Designing a nanobody against a DUF4871 protein

The target is a DUF4871 domain-containing protein from Bacillales.

Target sequence: MFTAKRLLFFVFLSITMLAACSNKQEANWEESEFFDVGMYKMIGTENKIGFIYNPDHLLFVENQVNKYMWHIWANKEELQGDFKVLASSEDKPDEKIEILNLKSEFDYLSPNNEATTHIPSQMILPESGMWKLETYINDQLFDEIYVKVWKEEEA

Starting nanobody, numbered sequentially rather than by an antibody scheme: EVQLVESGGGLVQPGGSLRLSCAASGFNSSDYSIAWFRQAPGKEREFVAESWSGGPPYYGASVVGRFTMSRDDSKNTVYLQMNSLRAEDTAVYYCAAILISTLGSRRQYWGQGTLVTVSS

Structure prediction before any mutation:
């Protein structure tokens, strides 16, 4: 009596908890973590990918182009082809814009800060709010970075 | 035509200083990132420093605190001030310019290099 019913109950409960956690994460975009590499503050996923960004010094502001230095920690064999970034805002999550598409970026690796390579870039986002940056290496999704974009009057 | 010309290399004793220059022509230096790389015999090319207009300079871990980069966009020139030089800093130093864009093929331009020898 108890073993079969309790097993089915645990399986059902586990499925519902996983679905609830997934829904909460999708419905509530949070800015990615900041981490330090040497003297530089970065946003992204430590030991995987990020760009130098310190909002205490210069904010990421809507409709302003700024320069951002990407760093990637990966096996050299994974670093082939193009570096691409697609951005979507929390307000319009299905509307993606291509903000970087650097062809053959990985033909020459530029190690820096113990990263496998670094990439100087310019980026601009059109509106304030929370943005998801989807990074692609050789047309395969590599990671996602969430960044807050500020209104001009807040800068 | 695009050209990068390094100068300022030479022989220096450990603890000494040198200043390298990279003069660019054929581009407006404010439109690209300018970097220093170095390559010692038998070793892979190593990032040294990078600067772009409107942002802070970036340094490789092996040189941070000893090297200082500056740029003069009006002259399309960057400088690398190298202090507290060590034998391990012996290398050919290359200036590179990377056109900063959002889309399209990355364009990279490299100088011929300038030799820095740190030896007693």
């Amino acid at each position: 009596m108890f073993t079969a019913k309790r097993l089915l109950f645990f399986v059902f409960l586990s499925i519902t908890m996983l679905a609830a956690c997934s829904n909460k994460q999708e419905a509530n975009w949070e800015e990615s973590e900041f981490f330090d590499v040497g003297m530089y503050k970065m946003i992204g996923t430590e030991n995987k990918i990020g760009f130098i960004y310190n909002p205490d010094h210069l904010l990421f502001v809507e409709n302003q182009v700024n320069k951002y230095m990407w760093h990637i920690w990966a096996n050299k064999e994974e670093l082939q082809g193009d570096f691409k970034v697609l951005a979507s805002s929390e307000d319009k999550p299905d509307e993606k814009i291509e903000i970087l598409n650097l062809k053959s970026e990985f033909d020459y690796l530029s190690p820096n800060n113990e990263a496998t390579t670094h990439i100087p870039s310019q980026m601009i986002l059109p509106e304030s709010g929370m943005w998801k940056l989807e990074t692609y290496i050789n047309d395969q999704l590599f990671d996602e970075i969430y960044v807050k974009v500020w209104k001009e009057e807040e800068a | 035509e695009v050209q990068l010309v390094e100068s300022g290399g030479g022989l220096v004793q450990p603890g000494g200083s040198l200043r390298l220059s990279c003069a660019a022509s054929g581009f407006n230096s404010s439109d690209y990132s300018i970097a220093w790389f170095r390559q010692a015999p038998g070793k892979e090319r190593e990032f040294v420093a990078e600067s772009w207009s409107g942002g802070p300079p970036y340094y490789g871990a092996s040189v941070v605190g000893r090297f200082t980069m500056s740029r003069d966009d009006s002259k399309n020139t960057v400088y690398l001030q190298m202090n507290s030089l060590r034998a391990e800093d012996t290398a050919v130093y290359y200036c590179a310019a990377i056109l900063i864009s959002t889309l399209g093929s990355r364009r990279q331009y490299w100088g011929q290099g300038t030799l820095v020898t740190v030896s007693s």

Every structure and outcome here is inferred from a computational model, not measured.

Problem: The starting nanobody is our baseline. What happens if we make the edit E50Y in CDR2?

Solution: Predicted binding is much weaker. The binder's Glu50 lies against target Met69 and hydrogen-bonds to target His118, whereas with tyrosine the model cannot place the nanobody reliably. A bulky ring may be a poor substitute for the carboxylate here. We keep the baseline.

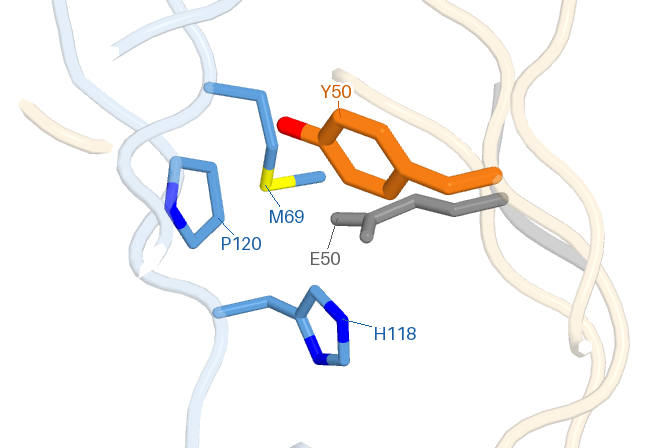
E50Y beside target Met69, His118 and Pro120, with the old side chain gray, the new one orange and the target's residues blue. Dashes in these pictures mark polar contacts in a single prediction; the discussion ignores those that don't recur across predictions.

Problem: How does a variant with L103G, R106T and Q108R, all in CDR3, compare?

Solution: It far outperforms the baseline in silico. Binder position 103 gives up its packing against target Glu98 and Asn101, and neighboring Gly104 loses two backbone hydrogen bonds. The salt bridge to target Glu105 passes from binder Arg106 to the new Arg108, which also rests against target Tyr108. The loop may sit more comfortably this way, though no single edit can take the credit. All three enter the baseline.

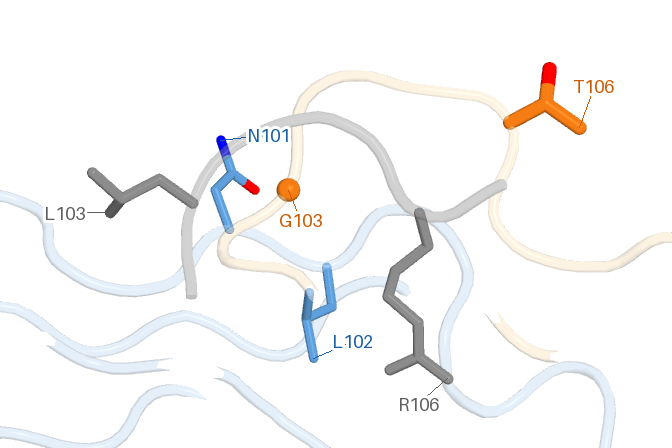
R106T and L103G near target Asn101 and Leu102, with the old binder laid onto the new pose.

Problem: What do you expect from S53G and G55N in CDR2, together with S101A in CDR3?

Solution: The combination is predicted to impair binding. These positions at most graze the target, before or after. Elsewhere, binder Tyr58 loses its hydrogen bond to target His71 and binder Phe37 leaves target Tyr108, while other contacts form. The cost may therefore be indirect, and the edits are dropped.

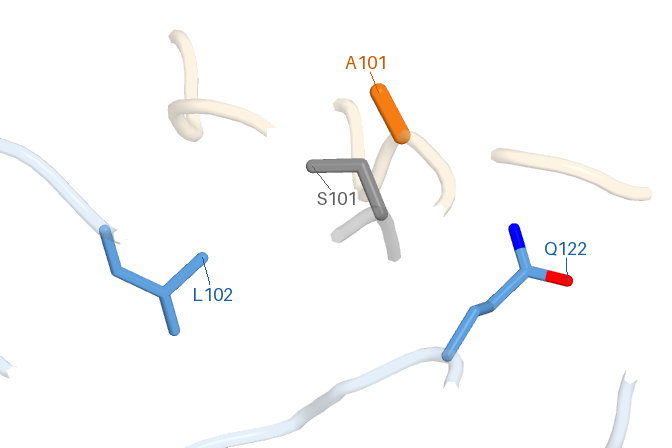
S101A with target Leu102 and Gln122.

Problem: Suppose we combine Y58W and Y59F in CDR2 with R107E in CDR3. Which way does the prediction go?

Solution: These edits are predicted to diminish binding sharply. Binder Trp58 still makes broad contact, and Tyr59 has little to lose. The baseline's Arg107, however, packs against target Leu102, forms a salt bridge with target Glu105 and donates a hydrogen bond to the backbone of target Pro120. Glutamate does none of this, making it a likely contributor. The baseline stands.

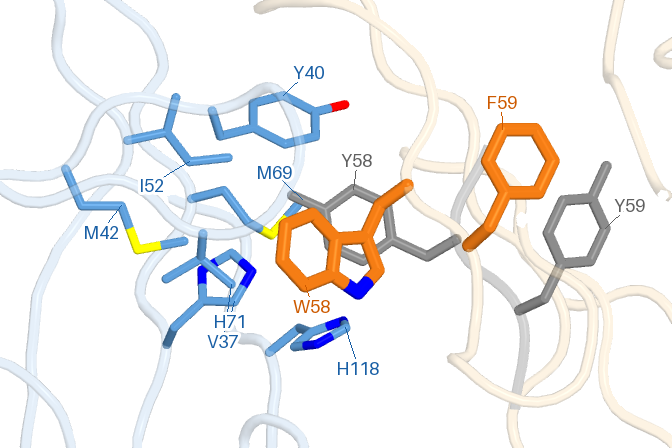
Y58W and Y59F among target residues including Tyr40, Met69, His71 and His118.

Problem: Threonine and valine have nearly the same shape. What does T102V in CDR3 do?

Solution: It is predicted to be very harmful. Binder Thr102 only brushes the target strand from Ile99 to Leu102. Valine, with a methyl in place of the hydroxyl, settles against target Val65 and Gln122, and the nanobody shifts. Binder Ile100 loses target Lys67, and binder Arg107 loses target Leu102. New local packing seems to come at the expense of the wider fit, so Thr102 stays.

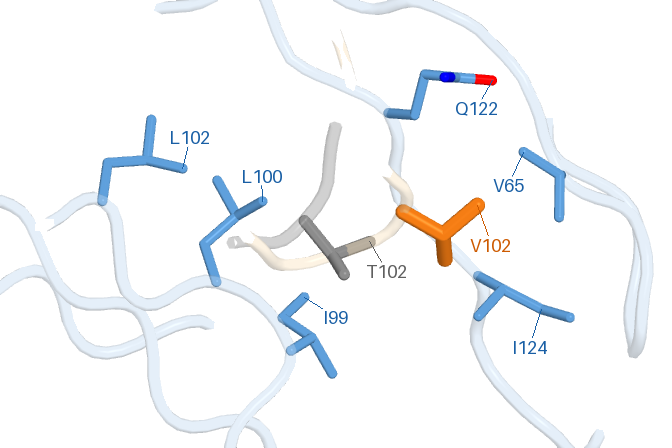
T102V with target residues including Val65, Leu102 and Gln122.

Problem: What about G55E in CDR2, with S101P and R107P in CDR3?

Solution: This variant underperforms badly in silico. Binder Glu55 reaches target Lys67, but neither proline holds a contact, so all the interactions of binder Arg107 vanish. The nanobody also changes position. Proline restricts the backbone and may reshape CDR3, although the three effects cannot be separated. None is retained.

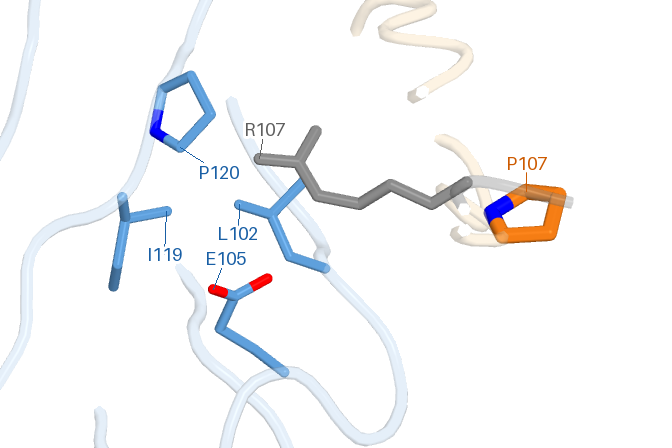
R107P beside target Leu102, Glu105, Ile119 and Pro120.

Problem: Now take three adjacent CDR3 edits, I100V, S101T and T102V. How do they fare?

Solution: Predicted binding is weaker. The shorter binder Val100 keeps target Pro120 and Ser121 but no longer reaches target Lys67. The loop gains backbone hydrogen bonds, yet binder Arg107 loses its packing, salt bridge and hydrogen bond without being edited. Its neighbors apparently help to position it. We leave the baseline alone.

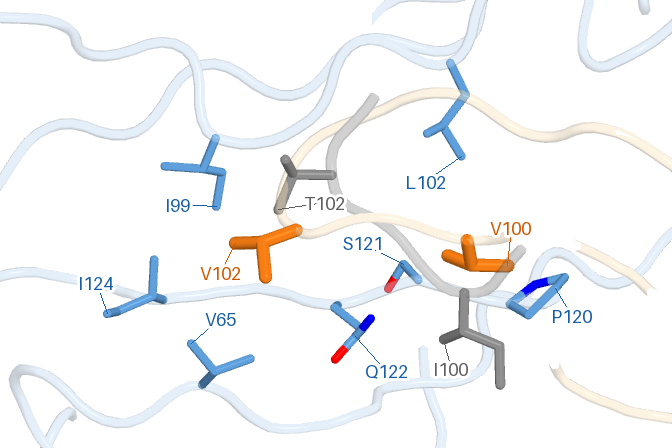
I100V and T102V with target residues including Val65, Pro120, Ser121 and Gln122.

Problem: What follows from giving a CDR2 glycine a side chain, with G55I?

Solution: The edit is predicted to impair binding severely. Binder Gly55 has no lasting contact, while isoleucine leans on target Lys67. The binder moves, its Ile100 loses that same lysine, and its Arg107 parts from target Leu102 and Glu105. The added contact plausibly displaces more useful ones, and we keep glycine.

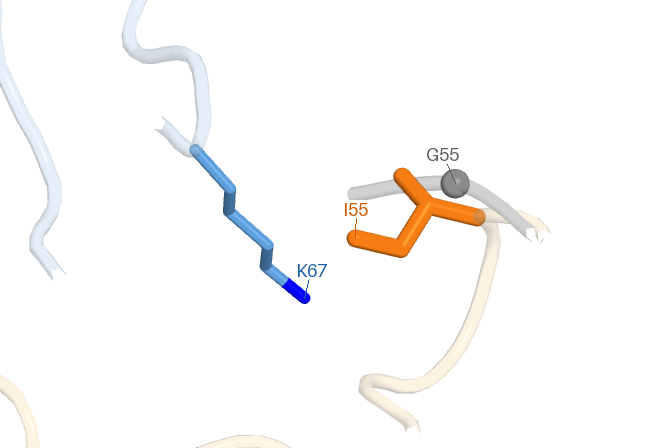
G55I near target Lys67, with the old binder laid onto the new pose.

Problem: And if we exchange a CDR2 tyrosine for proline, with Y58P?

Solution: This is predicted to improve binding. Binder Tyr58 spreads across target Tyr40, Ile52, Met69, His71 and His118, with a hydrogen bond to His71. Proline touches a smaller patch, target Asn112 and His118. The contacts alone do not explain the gain; perhaps the compact ring steadies the backbone or lets the surfaces meet more easily. Y58P joins the baseline.

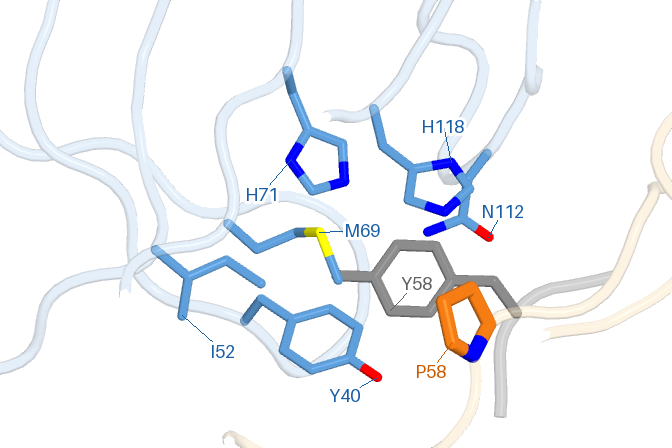
Y58P with target residues including Tyr40, His71, Asn112 and His118.

Problem: How does this baseline respond to R107F in CDR3?

Solution: Predicted binding becomes far weaker, and no dependable arrangement of the complex emerges. Phenylalanine could in principle pack against target Leu102, but its side chain can neither pair with target Glu105 nor hydrogen-bond to the backbone of target Pro120. This lone edit suggests that arginine's charged tip matters, and binder Arg107 remains.

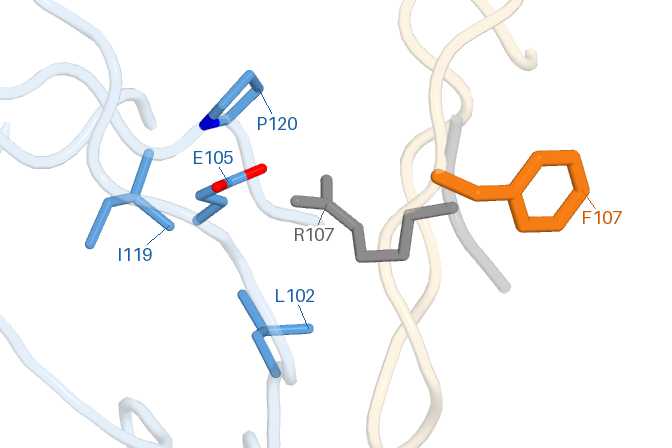
R107F with target Leu102, Glu105, Ile119 and Pro120.

Problem: Consider I98Y, S105E and R107M, all in CDR3. What is their joint effect?

Solution: Together they are predicted to be highly harmful. Binder Tyr98 gains contact with target Pro120, and binder position 105 still lies against target Lys103. Methionine at binder position 107 is long and flexible like arginine, but uncharged, and it finds no stable partner. That loss probably outweighs the new packing. We discard the variant.

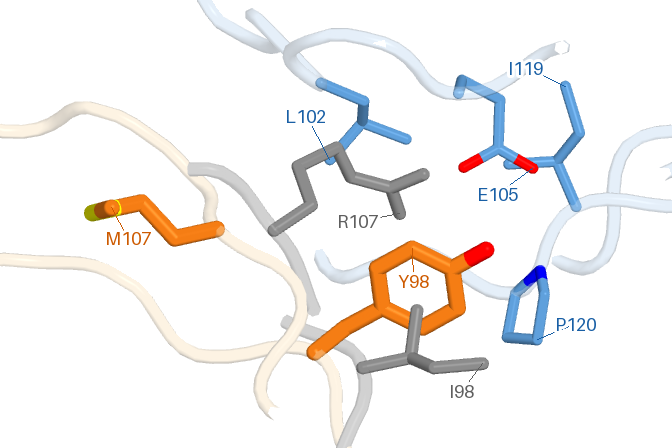
I98Y and R107M near target Leu102, Glu105 and Pro120, with the old binder laid onto the new pose.

Problem: Where do P58L in CDR2, plus I100V and T102V in CDR3, take us?

Solution: The variant greatly underperforms the baseline in silico. Binder Leu58 adds contacts with target Tyr40 and Met69, but binder Val100 loses packing against target Lys67 and Gln122. The nanobody reseats itself, and its Trp52 leaves target Pro120. Since T102V alone is predicted to be harmful in the earlier baseline, we cannot simply blame the leucine. Nothing carries forward.

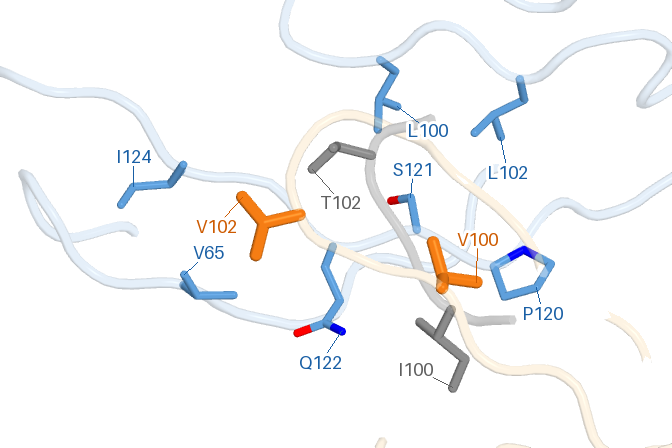
I100V and T102V among target residues including Val65, Pro120 and Gln122.

Problem: What would you predict for R108H in CDR3?

Solution: It is predicted to diminish binding greatly. Binder Arg108 forms a salt bridge with target Glu105. Histidine, shorter and mostly neutral at physiological pH, rests against target Tyr108 instead. Ring packing appears to be a poor trade for the charge pair, so the arginine is kept.

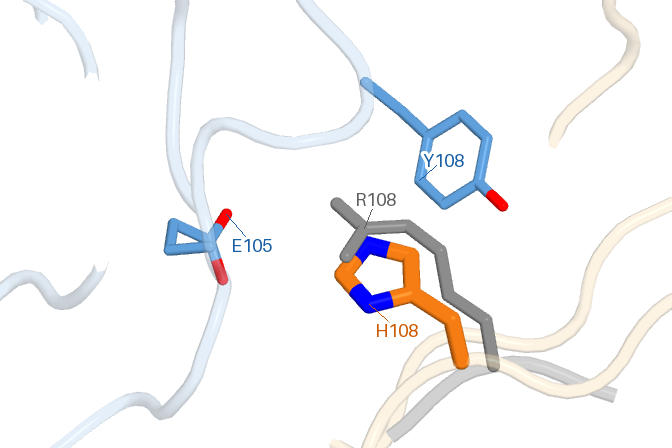
R108H beside target Glu105 and Tyr108.

Problem: E50R reverses a charge in CDR2. With what result?

Solution: Much weaker predicted binding is the result. Binder Arg50 still hydrogen-bonds to target His118 and even adds packing against it and target Pro120, so the contacts offer no clear explanation. The site may accommodate a short, acidic side chain better than a long, basic one. The baseline retains Glu50.

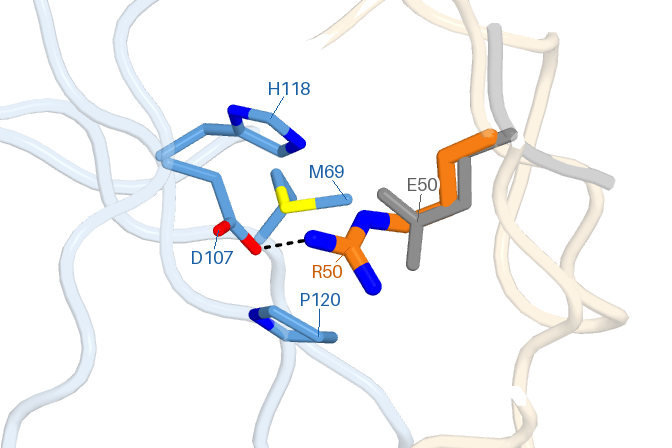
E50R with target Met69, Asp107, His118 and Pro120.

Problem: What difference, if any, does G54E in CDR2 make?

Solution: It is predicted to impair binding heavily. Binder Gly54 just grazes target Lys67, but glutamate forms no salt bridge with that lysine, or any other persistent contact. Binder Pro56 gains contacts with target Met39 and Tyr40, while binder Pro58 loses target His118 and binder Arg45 loses target Tyr108. The turn may depend on backbone angles that glycine adopts most easily, and we leave it unchanged.

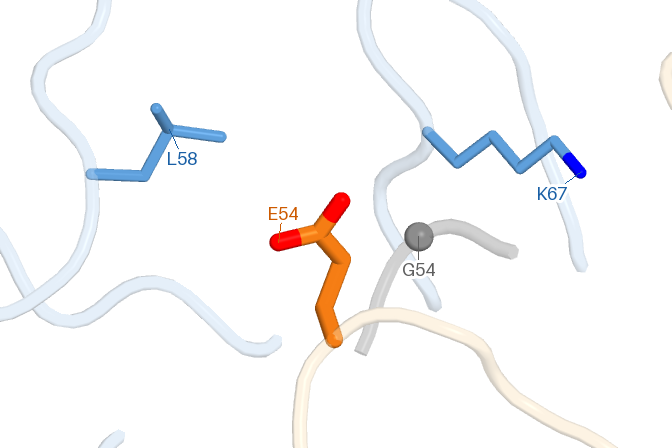
G54E near target Leu58 and Lys67, with the old binder laid onto the new pose.

Problem: How about P58F in CDR2, with I100V and R108D in CDR3?

Solution: In silico, this variant underperforms by a wide margin. Binder Phe58 covers much of the patch that tyrosine occupies in the earlier baseline, while binder Val100 packs against target Ser121 alone. Binder Asp108 puts a negative charge next to target Glu105. Repulsion in place of a salt bridge probably contributes, though the edits are not separated. We set them aside.

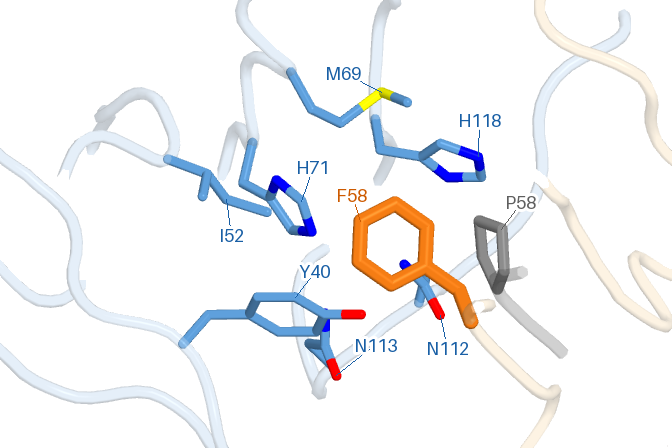
P58F among target residues including Tyr40, Ile52, Met69, His71 and Asn112.

Problem: What comes of E50I and G54Y in CDR2, with S101L in CDR3?

Solution: They are predicted to be very harmful. The model finds no convincing placement, so there are no new contacts to read. Isoleucine cannot reproduce the side-chain hydrogen bond from binder Glu50 to target His118, and the single edits at binder positions 50 and 54 suggest that both sites are sensitive. The baseline holds.

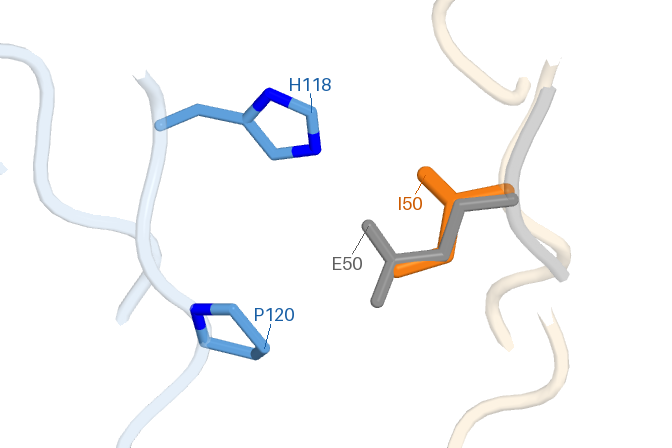
E50I near target His118 and Pro120, with the variant laid onto the earlier design's pose.

The best design overall carries L103G, R106T, Q108R and Y58P. It far outperforms the starting nanobody in silico, and its interface is modelled with confidence.

Final sequence: EVQLVESGGGLVQPGGSLRLSCAASGFNSSDYSIAWFRQAPGKEREFVAESWSGGPPPYGASVVGRFTMSRDDSKNTVYLQMNSLRAEDTAVYYCAAILISTGGSTRRYWGQGTLVTVSS

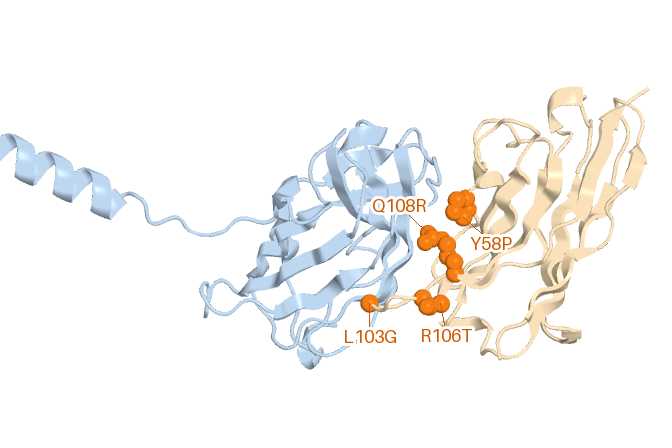
The whole final complex, with the target pale blue, the binder pale orange and the side chains that differ from the start as orange spheres.

So what does this target want from a binder? The predictions favor arginines at CDR3 positions 107 and 108, both paired with target Glu105, with Arg107 also engaging target Leu102 and the backbone of target Pro120. They favor keeping the binder's hydrophobic Ile100 against target Lys67 and Pro120 through Gln122, and its small, polar Thr102 beside target Gln122.

In CDR2, the predictions favor an acidic Glu50 and a compact Pro58, both meeting target His118, with glycines at binder positions 54 and 55. The binder's aromatic Trp52 covers target Lys67 through Met69 and Pro120, while its framework residues Phe37, Arg45 and Trp110 gather around target Tyr108, although no edit tests these contacts directly.

The predictions argue against replacing either of those CDR3 arginines with a neutral or acidic residue, enlarging binder position 50, adding side chains to the CDR2 glycines, or putting valine at binder position 102. They give no general reward for extra packing, so judge each new contact by what the rest of the interface gives up to make it.